# Reading an Antibody Interface on a Transglycosylase SLT Domain, Edit by Edit

The surface covered by the binder is a mixed one: helices offer greasy, aromatic and charged side chains, and the surrounding loops offer mostly polar groups and exposed backbone. It belongs to a transglycosylase SLT domain-containing protein. The binder is an antibody Fv, with a heavy chain (HC) and a light chain (LC). Structures and outcomes alike were computed; no binding was measured.

Target sequence: MGITPAYGYNPNIESYKLYAHMKLLNDKQYRCLVTLWNLESKWNPKADNPKSSAYGIPQLLNMSETNPYKQIDLGIKYITYHKIYKGDMCKALERHKKVGHY

Starting design: VH: EVQLVESGGGLVQPGRSLKLSCLASGSSISNYNMKWIRQAPGKGLEWVASIDPDIDILYYADTVKGRFTISRDNARNTLYLQMTSLRSEDTALYYCAAEYLSKISPPRDFWGPGTVVTVSS VL: EIVLTQSPTTMAASPGEKVTLNCLASSSVREITWYQQKSGASPKLWIYGTSNLASGVPNRFSGSGSGTSYSLAISSMEAEDVATYYCLHLSADPPDTFGAGTKLELK

Here is the predicted structure of the unmutated complex.
């Protein structure tokens, strides 16, 4: 409550990252996901792409969910069931580094 | 842009099966979120089933879960809806729709004219 | 699990009248999509992302809303606007949910 950070700081981001860490139970996968979603949204649950239906922390298309923890659940589910990534957050990051999205 | 034409509708008795087809042209369905949407006579639109191009989850409305199966054949550029245990409440015009989503452009969708399924004794 | 309640069920408007169609979501959503369906035709994407007009949609149409309350407005009714309008909640994790529709008629 007592933190007044510089522009753009969201004090809840650490809670979002902690939640993701607990869901993955794997430090390498966690670090890949943190990097990926920093590139996608800066971990902002209100990040809005005005030219598409991409929204929120994971920037999923047709993302209608506004709750940040549910957004994280959906993003992990997307990568988990993706035909190429098959649950590997680092493959999703690798795709992003290559083509600018996952 | 993709053009969609549904077929396979007809008059069937309750408890019977039908398989609907949706033939696509102009673009590959492998790049679209493909959907079946139905509309009962004089009623509104109801989403039935979806298949995403990238994830291996099939989605169904609760009203059809366990009875209907969505599938696609990318080589034939065709979407299918296998319907079993048909009920009178399944009577509707069935639309095939292709939703194009991109992070860099506005969403677009494309609909077929629909195929009529009538379930009546 | 999202239920969309559209009101009114039917509406009649004279040419030139302002029209407002409502869509109420059972819980908060980020955005609403609108479809127009003319009698005998397939639905057409009309408004996406709450307020963005699809290609070919006249500028007299607008969309607005946030949270649970959304609307489609026509600043000046024209005969060609006669149709049924559906709001839709698209989801990254279906189900997709349509409202029951509002039938707009010419008075």
């Amino acid at each position: 409550m007592g933190i007044t950070p510089a522009y753009g700081y969201n004090p809840n981001i650490e809670s979002y990252k902690l939640y993701a860490h607990m869901k993955l139970l794997n430090d390498k996968q966690y670090r890949c996901l943190v990097t990926l979603w920093n590139l996608e949204s800066k971990w902002n649950p209100k990040a809005d792409n005005p030219k598409s239906s991409a929204y929120g922390i994971p920037q999923l298309l047709n993302m209608s969910e506004t709750n940040p923890y549910k957004q994280i659940d959906l993003g992990i589910k997307y990568i988990t069931y993706h035909k190429i990534y098959k649950g590997d957050m680092c493959k999703a990051l690798e795709r992003h580094k290559k083509v600018g999205h996952y | 842009e993709v053009q969609l034409v549904e077929s396979g509708g007809g008059l069937v008795q309750p408890g019977r099966s039908l398989k609907l087809s949706c033939l696509a042209s102009g673009s590959s369905i492998s790049n679209y979120n493909m959907k079946w949407i139905r509309q009962a006579p004089g009623k509104g639109l109801e989403w039935v089933a979806s298949i995403d191009p990238d994830i291996d989850i099939l989605y169904y409305a609760d009203t059809v879960k366990g009875r209907f199966t969505i599938s696609r054949d990318n080589a034939r550029n065709t979407l299918y809806l296998q319907m079993t245990s048909l009920r009178s409440e399944d009577t509707a015009l069935y639309y095939c729709a292709a939703e194009y989503l991109s992070k860099i452009s506005p969403p677009r969708d494309f609909w077929g004219p629909g195929t009529v399924v009538t379930v009546s004794s | 699990e999202i239920v969309l309640t559209q009101s009114p069920t039917t509406m009649a408007a004279s040419p030139g009248e302002k029209v407002t169609l409502n869509c109420l979501a059972s819980s908060s959503v980020r955005e609403i999509t609108w479809y127009q369906q003319k009698s005998g035709a397939s639905p057409k994407l009309w408004i996406y992302g709450t307020s963005n007009l699809a290609s070919g949609v006249p500028n007299r149409f607008s969309g607005s809303g946030s949270g649970t309350s959304y609307s489609l407005a026509i600043s000046s009714m024209e005969a060609e606007d006669v149709a049924t309008y559906y709001c839709l909640h698209l989801s990254a994790d279906p189900p997709d949910t349509f409202g029951a529709g509002t039938k707009l008629e010419l008075k």

Residues are numbered sequentially along each chain shown, not by an antibody scheme.

In the starting model, CDR-H2 lay against the target's Tyr78, Tyr81, His82 and Lys83. In CDR-H3, HC Leu101 packed on Leu61 and Asn62, while HC Lys103 formed a salt bridge with Glu40. LC Arg30, in CDR-L1, paired with Asp48 and hydrogen-bonded to the loop around Ser53, Met63 and Ser64. In CDR-L3, LC Asp93 formed a salt bridge with Lys77. This design was the first incumbent, and each candidate below was compared with the incumbent of its moment.

## 1. HC 52, HC 56 and LC 91

The sequence containing HC aspartate 52 to tyrosine, HC aspartate 56 to isoleucine and LC serine 91 to asparagine was predicted to bind the target far more loosely. The incumbent stayed. HC Asp52 had only grazed Lys83, HC Asp56 shared a backbone hydrogen bond with Tyr81 and packed on Lys83, and LC Ser91 lightly touched Asn62 and Ser64. The candidate gave no reliable pose, so its new contacts cannot be read. Removing two negative charges near Lys83 may have contributed, but the edits were not separated.

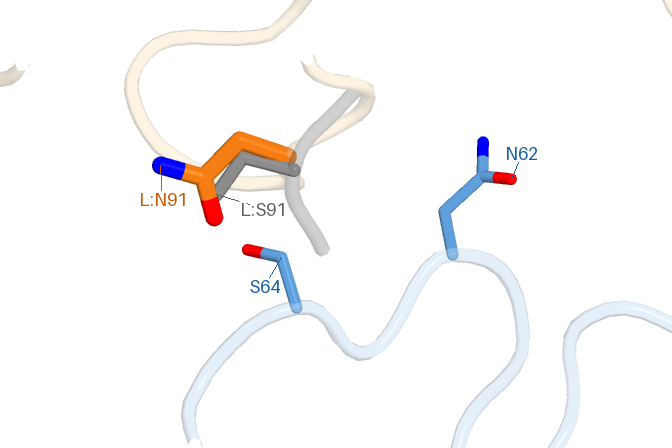
Close-up of LC serine 91 to asparagine near target Asn62 and Ser64, laid onto the earlier design's pose, with the old side chain gray, the new one orange and target residues blue. Each close-up shows one of several predicted models, with close polar atoms joined by dashes; the description keeps to bonds found in a majority of the models.

## 2. HC 54, HC 56 and HC 57

Computed for HC aspartate 54 to glycine, HC aspartate 56 to glycine and HC isoleucine 57 to leucine: far weaker binding to the target. The incumbent was kept. All three sites are in CDR-H2. HC Asp54 had packed on His82 and paired backbone to backbone with Lys83, and HC Ile57 had packed on Lys77 and Tyr81. No dependable pose emerged to show what replaced these contacts. Glycine has no side chain beyond a hydrogen, so the lost packing and charge are a plausible, unproven cause.

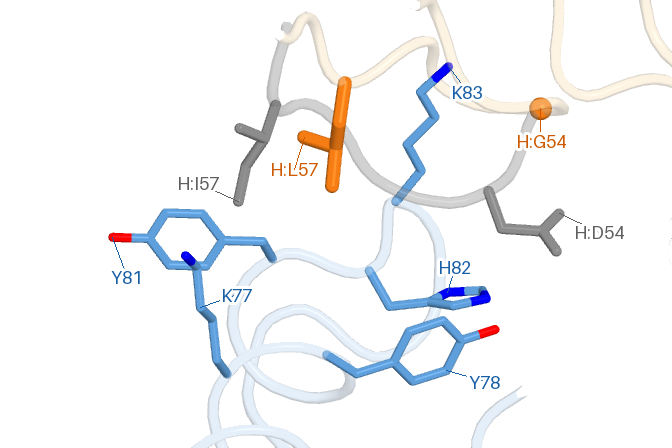
Close-up of HC aspartate 54 to glycine and HC isoleucine 57 to leucine, laid onto the earlier design's pose, with target Lys77, Tyr78, Tyr81, His82 and Lys83.

## 3. HC 54, HC 56 and LC 92

The variant with HC aspartate 54 to lysine, HC aspartate 56 to glycine and LC alanine 92 to isoleucine looked, by prediction, like a worse binder than the incumbent, which therefore remained. HC Lys54 kept the backbone bond with Lys83 but lost the packing on His82. HC Gly56 merely grazed Tyr81, without the former backbone bond. LC Ile92, in CDR-L3, kept its contacts with Leu60 and Asn62 and added packing on Leu74. Elsewhere, HC Lys103 lost its backbone bond to Asn49 and its packing on His101. Placing a positive lysine near Lys83 may have hurt, though the loss cannot be pinned on one edit.

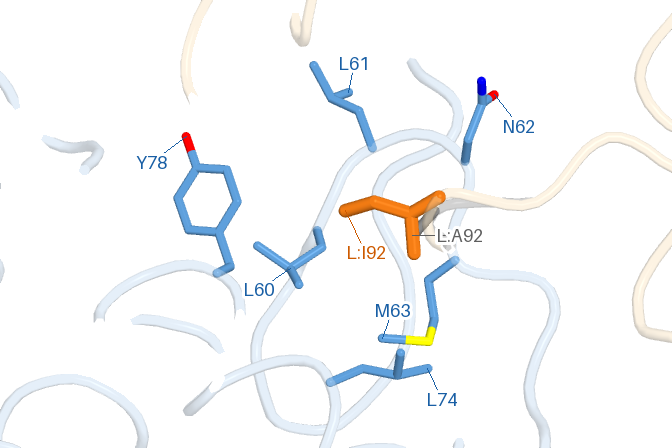
Close-up of LC alanine 92 to isoleucine, with target Leu60, Leu61, Asn62, Met63, Leu74 and Tyr78.

## 4. HC 52, LC 30 and LC 93

It would seem from the predictions that HC aspartate 52 to asparagine, LC arginine 30 to lysine and LC aspartate 93 to asparagine left affinity for the target far lower. The incumbent held. LC Arg30 had reached several loop residues, including Asp48, Tyr55 and Ser64, while LC Asp93 had packed on Leu74 and bridged to Lys77. The new contacts could not be modelled with confidence. Asparagine is neutral, so it could not have kept the salt bridge with Lys77; that may be part of the loss.

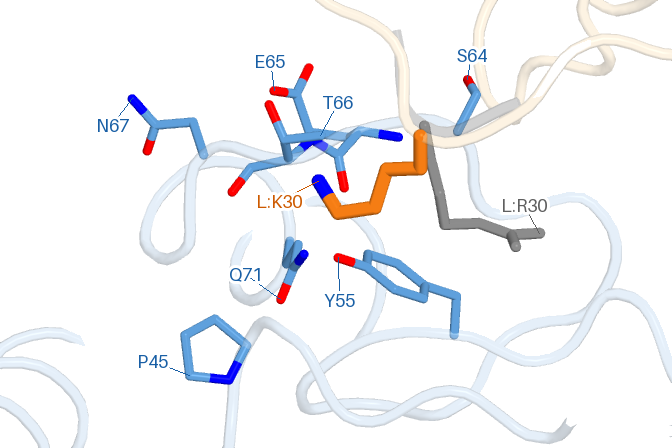
Close-up of LC arginine 30 to lysine, laid onto the earlier design's pose, with target Pro45, Tyr55, Ser64, Glu65, Thr66, Asn67 and Gln71.

## 5. HC 56 alone

For the variant with the single edit HC aspartate 56 to asparagine, the interface with the target was predicted to bind far worse. It did not replace the incumbent. HC Asp56 had shared a backbone bond with Tyr81 and packed on Lys83. The two side chains are similar in size, but asparagine lacks the negative charge. Losing that charge near Lys83 is one possible reason; with no trustworthy pose, the contacts do not settle it.

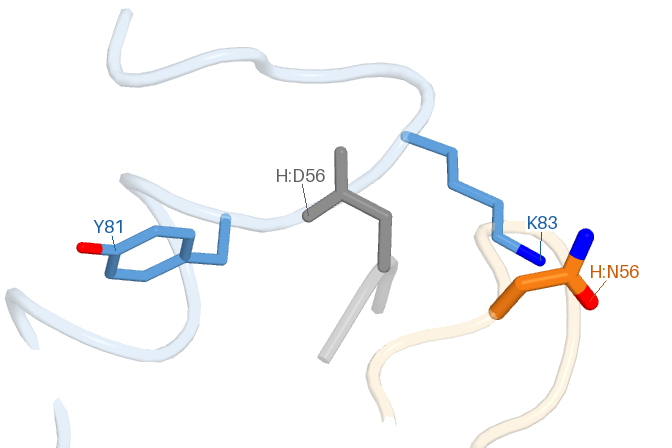
Close-up of HC aspartate 56 to asparagine, laid onto the earlier design's pose, with target Tyr81 and Lys83.

## 6. LC 93 alone

The variant with LC aspartate 93 to tryptophan was built from the incumbent. Toward the target, it was predicted to be the weaker binder, so the incumbent stayed. LC Asp93 had packed on Leu74 and formed a salt bridge with Lys77. LC Trp93 packed on both residues, but the salt bridge was gone, and LC Arg30 lost its hydrogen bond to the backbone of Met63. The added aromatic surface apparently did not repay the lost charge pairing in this setting.

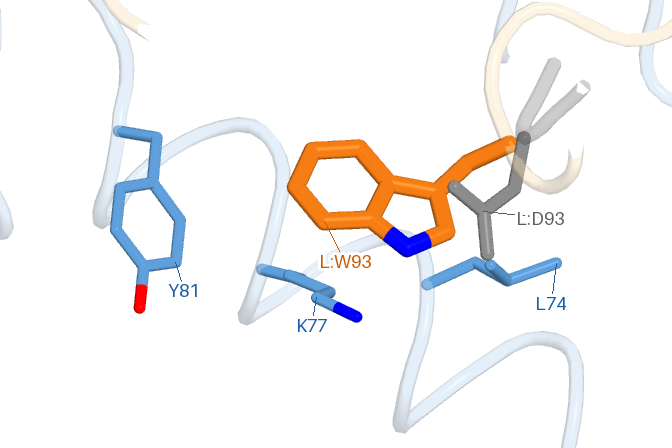
Close-up of LC aspartate 93 to tryptophan, with target Leu74, Lys77 and Tyr81.

## 7. HC 102, LC 29 and LC 30

The sequence containing HC serine 102 to threonine, LC valine 29 to isoleucine and LC arginine 30 to threonine was expected to bind the target far more loosely. Nothing was carried forward. HC Ser102 and LC Val29 had made only glancing contacts, the first with Ser52 and Leu61, the second with Ser64 and Thr66. LC Arg30 had done much more, from Asp48 to Ser64. The model offered no usable view of the replacements. Threonine is short and uncharged, so it probably could not stand in for arginine, although the other edits may have mattered too.

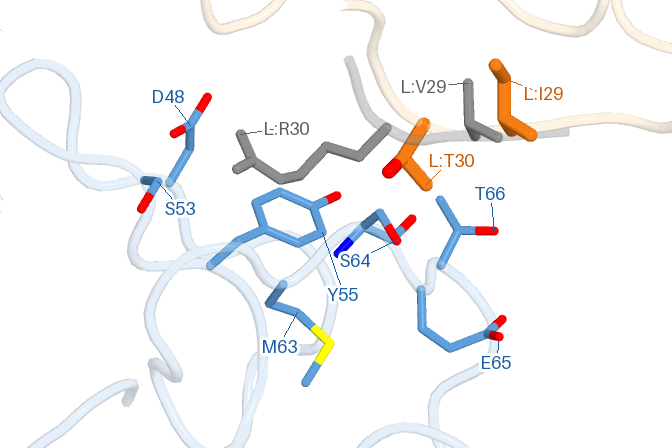
Close-up of LC arginine 30 to threonine and LC valine 29 to isoleucine, laid onto the earlier design's pose, with target Asp48, Ser53, Tyr55, Met63, Ser64, Glu65 and Thr66.

## 8. HC 105, LC 91 and LC 92

Computed for HC serine 105 to asparagine, LC serine 91 to glutamate and LC alanine 92 to leucine: far weaker binding to the target. The incumbent was unchanged. HC Ser105 had lightly touched Lys51 and Ser52, and LC Ser91 had done the same with Asn62 and Ser64. LC Ala92 had packed on Leu60 and shared a backbone bond with Asn62. The candidate's pose was too uncertain to interpret, and the old contacts do not explain so large a loss.

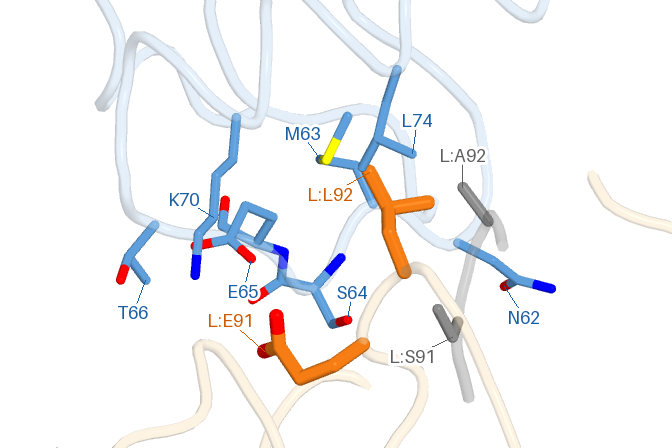
Close-up of LC alanine 92 to leucine and LC serine 91 to glutamate, laid onto the earlier design's pose, with target Asn62, Met63, Ser64, Glu65, Thr66, Lys70 and Leu74.

## 9. HC 53 alone

The variant with HC proline 53 to arginine looked, by prediction, like a better binder than the incumbent, and it became the new one. HC Pro53, in CDR-H2, had barely met Lys83; HC Arg53 made a hydrogen bond to Lys83 through its own backbone. Its neighbor HC Asp54 gained a hydrogen bond to Tyr78 and packing there. Against this, HC Lys103 lost packing on His101, and LC Arg30 lost its bond to the backbone of Met63. Proline's backbone is limited in hydrogen bonding, so removing it may have allowed the new contact. Attraction between arginine and Lys83 is not the likely cause, since both are positive.

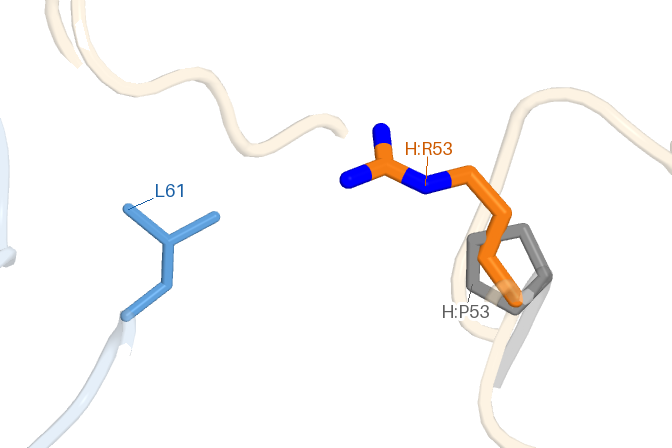
Close-up of HC proline 53 to arginine, with target Leu61.

## 10. HC 56, HC 104 and LC 30

It would seem from the predictions that HC aspartate 56 to alanine, HC isoleucine 104 to valine and LC arginine 30 to proline left affinity for the target far lower. The incumbent with HC Arg53 stayed. HC Asp56 still had its backbone bond with Tyr81, HC Ile104 lightly touched Lys51 and Ser52, and LC Arg30 bridged to Asp48 and packed on Tyr55 and Ser64. No firm pose was available for the new residues. Proline lacks arginine's long, charged side chain, a likely but unisolated contributor.

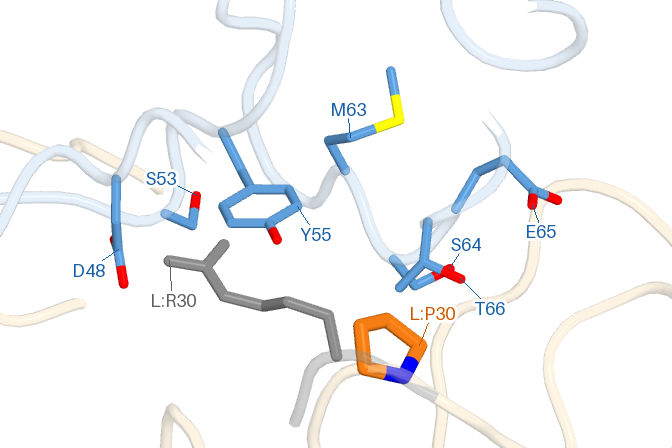
Close-up of LC arginine 30 to proline, laid onto the earlier design's pose, with target Asp48, Ser53, Tyr55, Met63, Ser64, Glu65 and Thr66.

## 11. HC 55, HC 101 and LC 92

For the variant with HC isoleucine 55 to lysine, HC leucine 101 to histidine and LC alanine 92 to serine, the interface with the target was predicted to bind far worse. The incumbent survived. HC Ile55 had packed on Tyr78, Tyr81 and His82, HC Leu101 on Leu61 and Asn62, and LC Ala92 had shared a backbone bond with Asn62. The replacement contacts could not be resolved. All three edits made the binder more polar, which may have weakened its greasy packing.

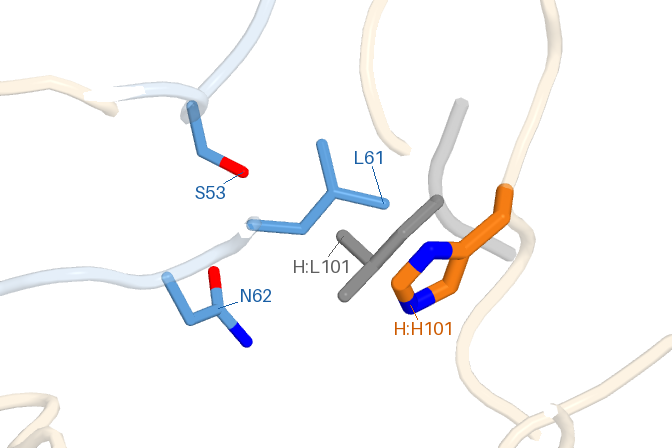
Close-up of HC leucine 101 to histidine, laid onto the earlier design's pose, with target Ser53, Leu61 and Asn62.

## 12. HC 55, HC 101 and HC 103

The variant with HC isoleucine 55 to tyrosine, HC leucine 101 to alanine and HC lysine 103 to threonine was built from the incumbent. Toward the target, it was predicted to be by far the weaker binder, and it was set aside. Beyond the packing of HC Ile55 and HC Leu101, the edits touched HC Lys103, which had a salt bridge with Glu40, bonds to Asn49 and Gln59, and packing on Leu61. No credible pose showed their successors. Threonine cannot form that salt bridge, which may account for some of the loss.

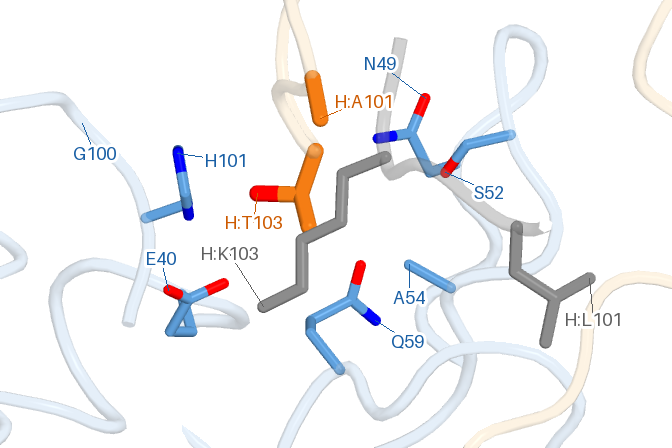
Close-up of HC lysine 103 to threonine and HC leucine 101 to alanine, with target Glu40, Asn49, Ser52, Ala54, Gln59, Gly100 and His101.

## 13. HC 104, LC 91 and LC 92

The sequence containing HC isoleucine 104 to serine, LC serine 91 to lysine and LC alanine 92 to isoleucine was predicted to bind the target more tightly. It became the incumbent. HC Ser104 and LC Lys91 kept the light contacts of their predecessors. LC Ile92 packed on Leu60 and Leu74, though the backbone bond with Asn62 was no longer seen. LC Arg30 gained a bond to the backbone of Met63 and packing on Thr66, but lost its salt bridge with Asp48 and its backbone bond with Ser64; LC His89 also lost a bond to Ser64. Isoleucine's larger greasy surface may have helped, but the three edits were not tested apart.

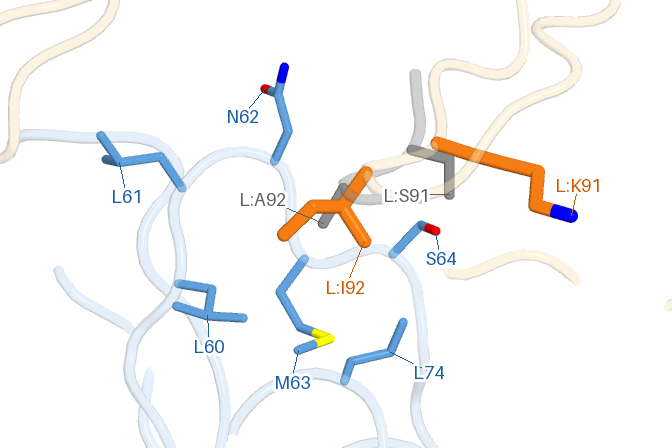
Close-up of LC alanine 92 to isoleucine and LC serine 91 to lysine, with target Leu60, Leu61, Asn62, Met63, Ser64 and Leu74.

## 14. HC 99, HC 102 and LC 30

Computed for HC glutamate 99 to tyrosine, HC serine 102 to leucine and LC arginine 30 to tyrosine: far weaker binding to the target. The incumbent remained. HC Glu99 had hydrogen-bonded to Asn62, HC Ser102 had only brushed Ser52 and Leu61, and LC Arg30 had packed on Tyr55, Ser64 and Thr66. The new interface could not be modelled reliably. Tyrosine is aromatic but carries no positive charge, so it may be a poor substitute for LC Arg30; the other edits remain possible causes.

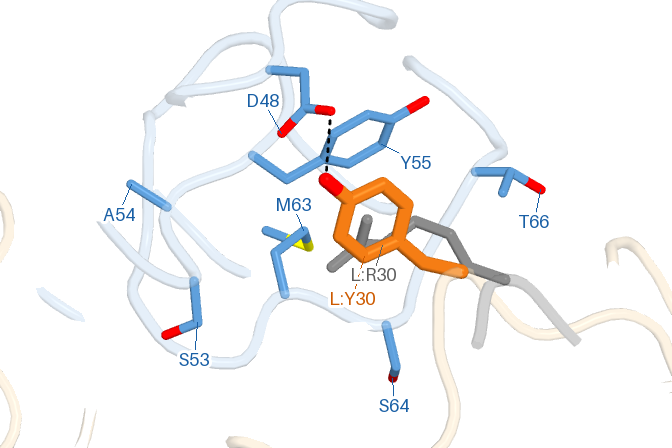
Close-up of LC arginine 30 to tyrosine, with target Asp48, Ser53, Ala54, Tyr55, Met63, Ser64 and Thr66.

## 15. LC 30 alone

The variant with LC arginine 30 to proline looked, by prediction, like a far worse binder than the incumbent, which stayed in place. Here the edit stood alone, so the computed loss belongs to it. LC Arg30 had packed on Tyr55, Ser64 and Thr66 and bonded to the backbone of Met63. Proline's small, uncharged side chain probably cannot supply that combination, though no secure pose was available to confirm it.

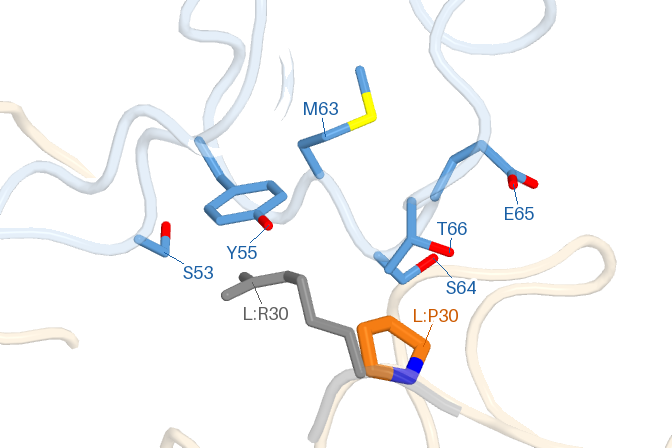
Close-up of LC arginine 30 to proline, laid onto the earlier design's pose, with target Ser53, Tyr55, Met63, Ser64, Glu65 and Thr66.

## 16. HC 55, HC 106 and LC 91

It would seem from the predictions that HC isoleucine 55 to tyrosine, HC proline 106 to threonine and LC lysine 91 to histidine left affinity for the target far lower. The incumbent was retained. HC Tyr55 packed only on Tyr78, no longer on Tyr81 or His82. HC Thr106 still just touched Lys51. LC His91 gained bonds to the backbone of Asn62 and Ser64 and packed on Met63, Ser64 and Glu65. Elsewhere, HC Ile57 lost packing on Lys77, LC Ile92 lost packing on Leu74, and HC Ser105 lost a backbone bond with Lys51. The reduced greasy packing may have outweighed the polar gains.

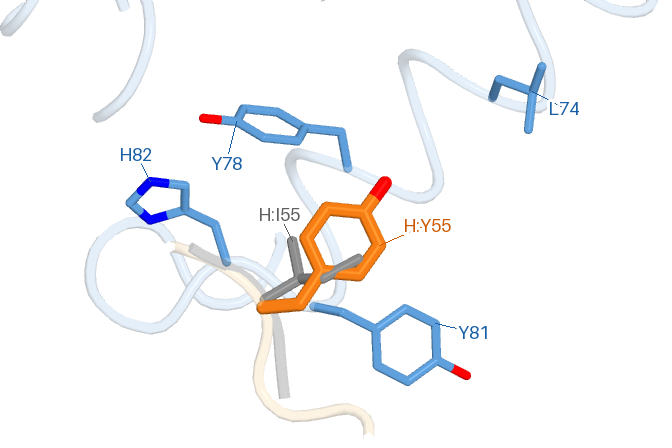
Close-up of HC isoleucine 55 to tyrosine, with target Leu74, Tyr78, Tyr81 and His82.

## 17. HC 56, HC 57 and LC 93

For the variant with HC aspartate 56 to asparagine, HC isoleucine 57 to leucine and LC aspartate 93 to phenylalanine, the interface with the target was predicted to bind better. It became the incumbent. HC Asn56 kept the backbone bond with Tyr81, and HC Leu57 packed on Tyr81 but not Lys77. LC Phe93 gave up the salt bridge with Lys77 and packed on Leu74, Lys77 and Tyr78. HC Asp52 gained a backbone bond to Lys83, while LC Ile92 lost packing on Leu74. The aromatic surface of LC Phe93 may have helped, but the gain belongs to the set.

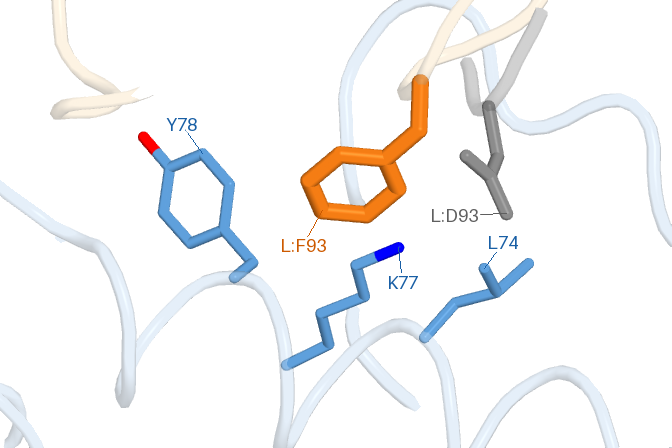
Close-up of LC aspartate 93 to phenylalanine, with target Leu74, Lys77 and Tyr78.

## The final design

The last incumbent was the overall best, and it was predicted to bind far better than the starting design. It carried HC Arg53, HC Asn56, HC Leu57, HC Ser104, LC Lys91, LC Ile92 and LC Phe93.

Final design: VH: EVQLVESGGGLVQPGRSLKLSCLASGSSISNYNMKWIRQAPGKGLEWVASIDRDINLLYYADTVKGRFTISRDNARNTLYLQMTSLRSEDTALYYCAAEYLSKSSPPRDFWGPGTVVTVSS VL: EIVLTQSPTTMAASPGEKVTLNCLASSSVREITWYQQKSGASPKLWIYGTSNLASGVPNRFSGSGSGTSYSLAISSMEAEDVATYYCLHLKIFPPDTFGAGTKLELK

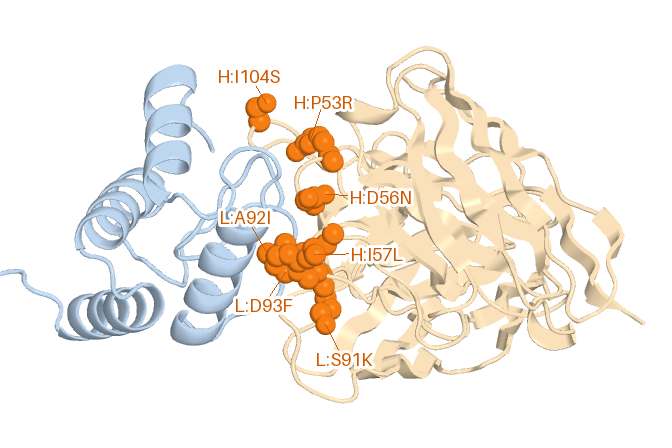
The whole final complex, with the target pale blue, the binder pale orange and the side chains that differ from the start shown as orange spheres.

## What this target wants from a binder

The predictions favor an arginine at LC 30, facing the loop around Tyr55, Met63 and Ser64. Lysine, threonine, proline and tyrosine all appeared in much weaker candidates, and proline failed there on its own.

They also favor greasy side chains at HC 55, against Tyr78 and Tyr81, and at HC 101, against Leu61 and Asn62. Lysine or tyrosine at the first, and histidine or alanine at the second, came only in losing sets, so the individual costs are uncertain. A lysine at HC 103 suits Glu40, with the same caution: its replacement by threonine was never tested alone.

Near Lys83, the backbone of CDR-H2 matters. Arginine in place of proline at HC 53 was favored by itself. HC 56 depends on context: asparagine was much worse alone, yet belonged to the best set. Glycine at HC 54 or HC 56, and lysine at HC 54, are best avoided on present evidence, though none was isolated.

Beside Leu74 and Lys77, LC 93 can apparently work through charge or aromatic packing. Phenylalanine was favored in company, while tryptophan alone was not, and asparagine sat in a losing set. Isoleucine at LC 92 suits the leucines nearby, but it appeared in both a weaker and a stronger candidate, so its own value remains open.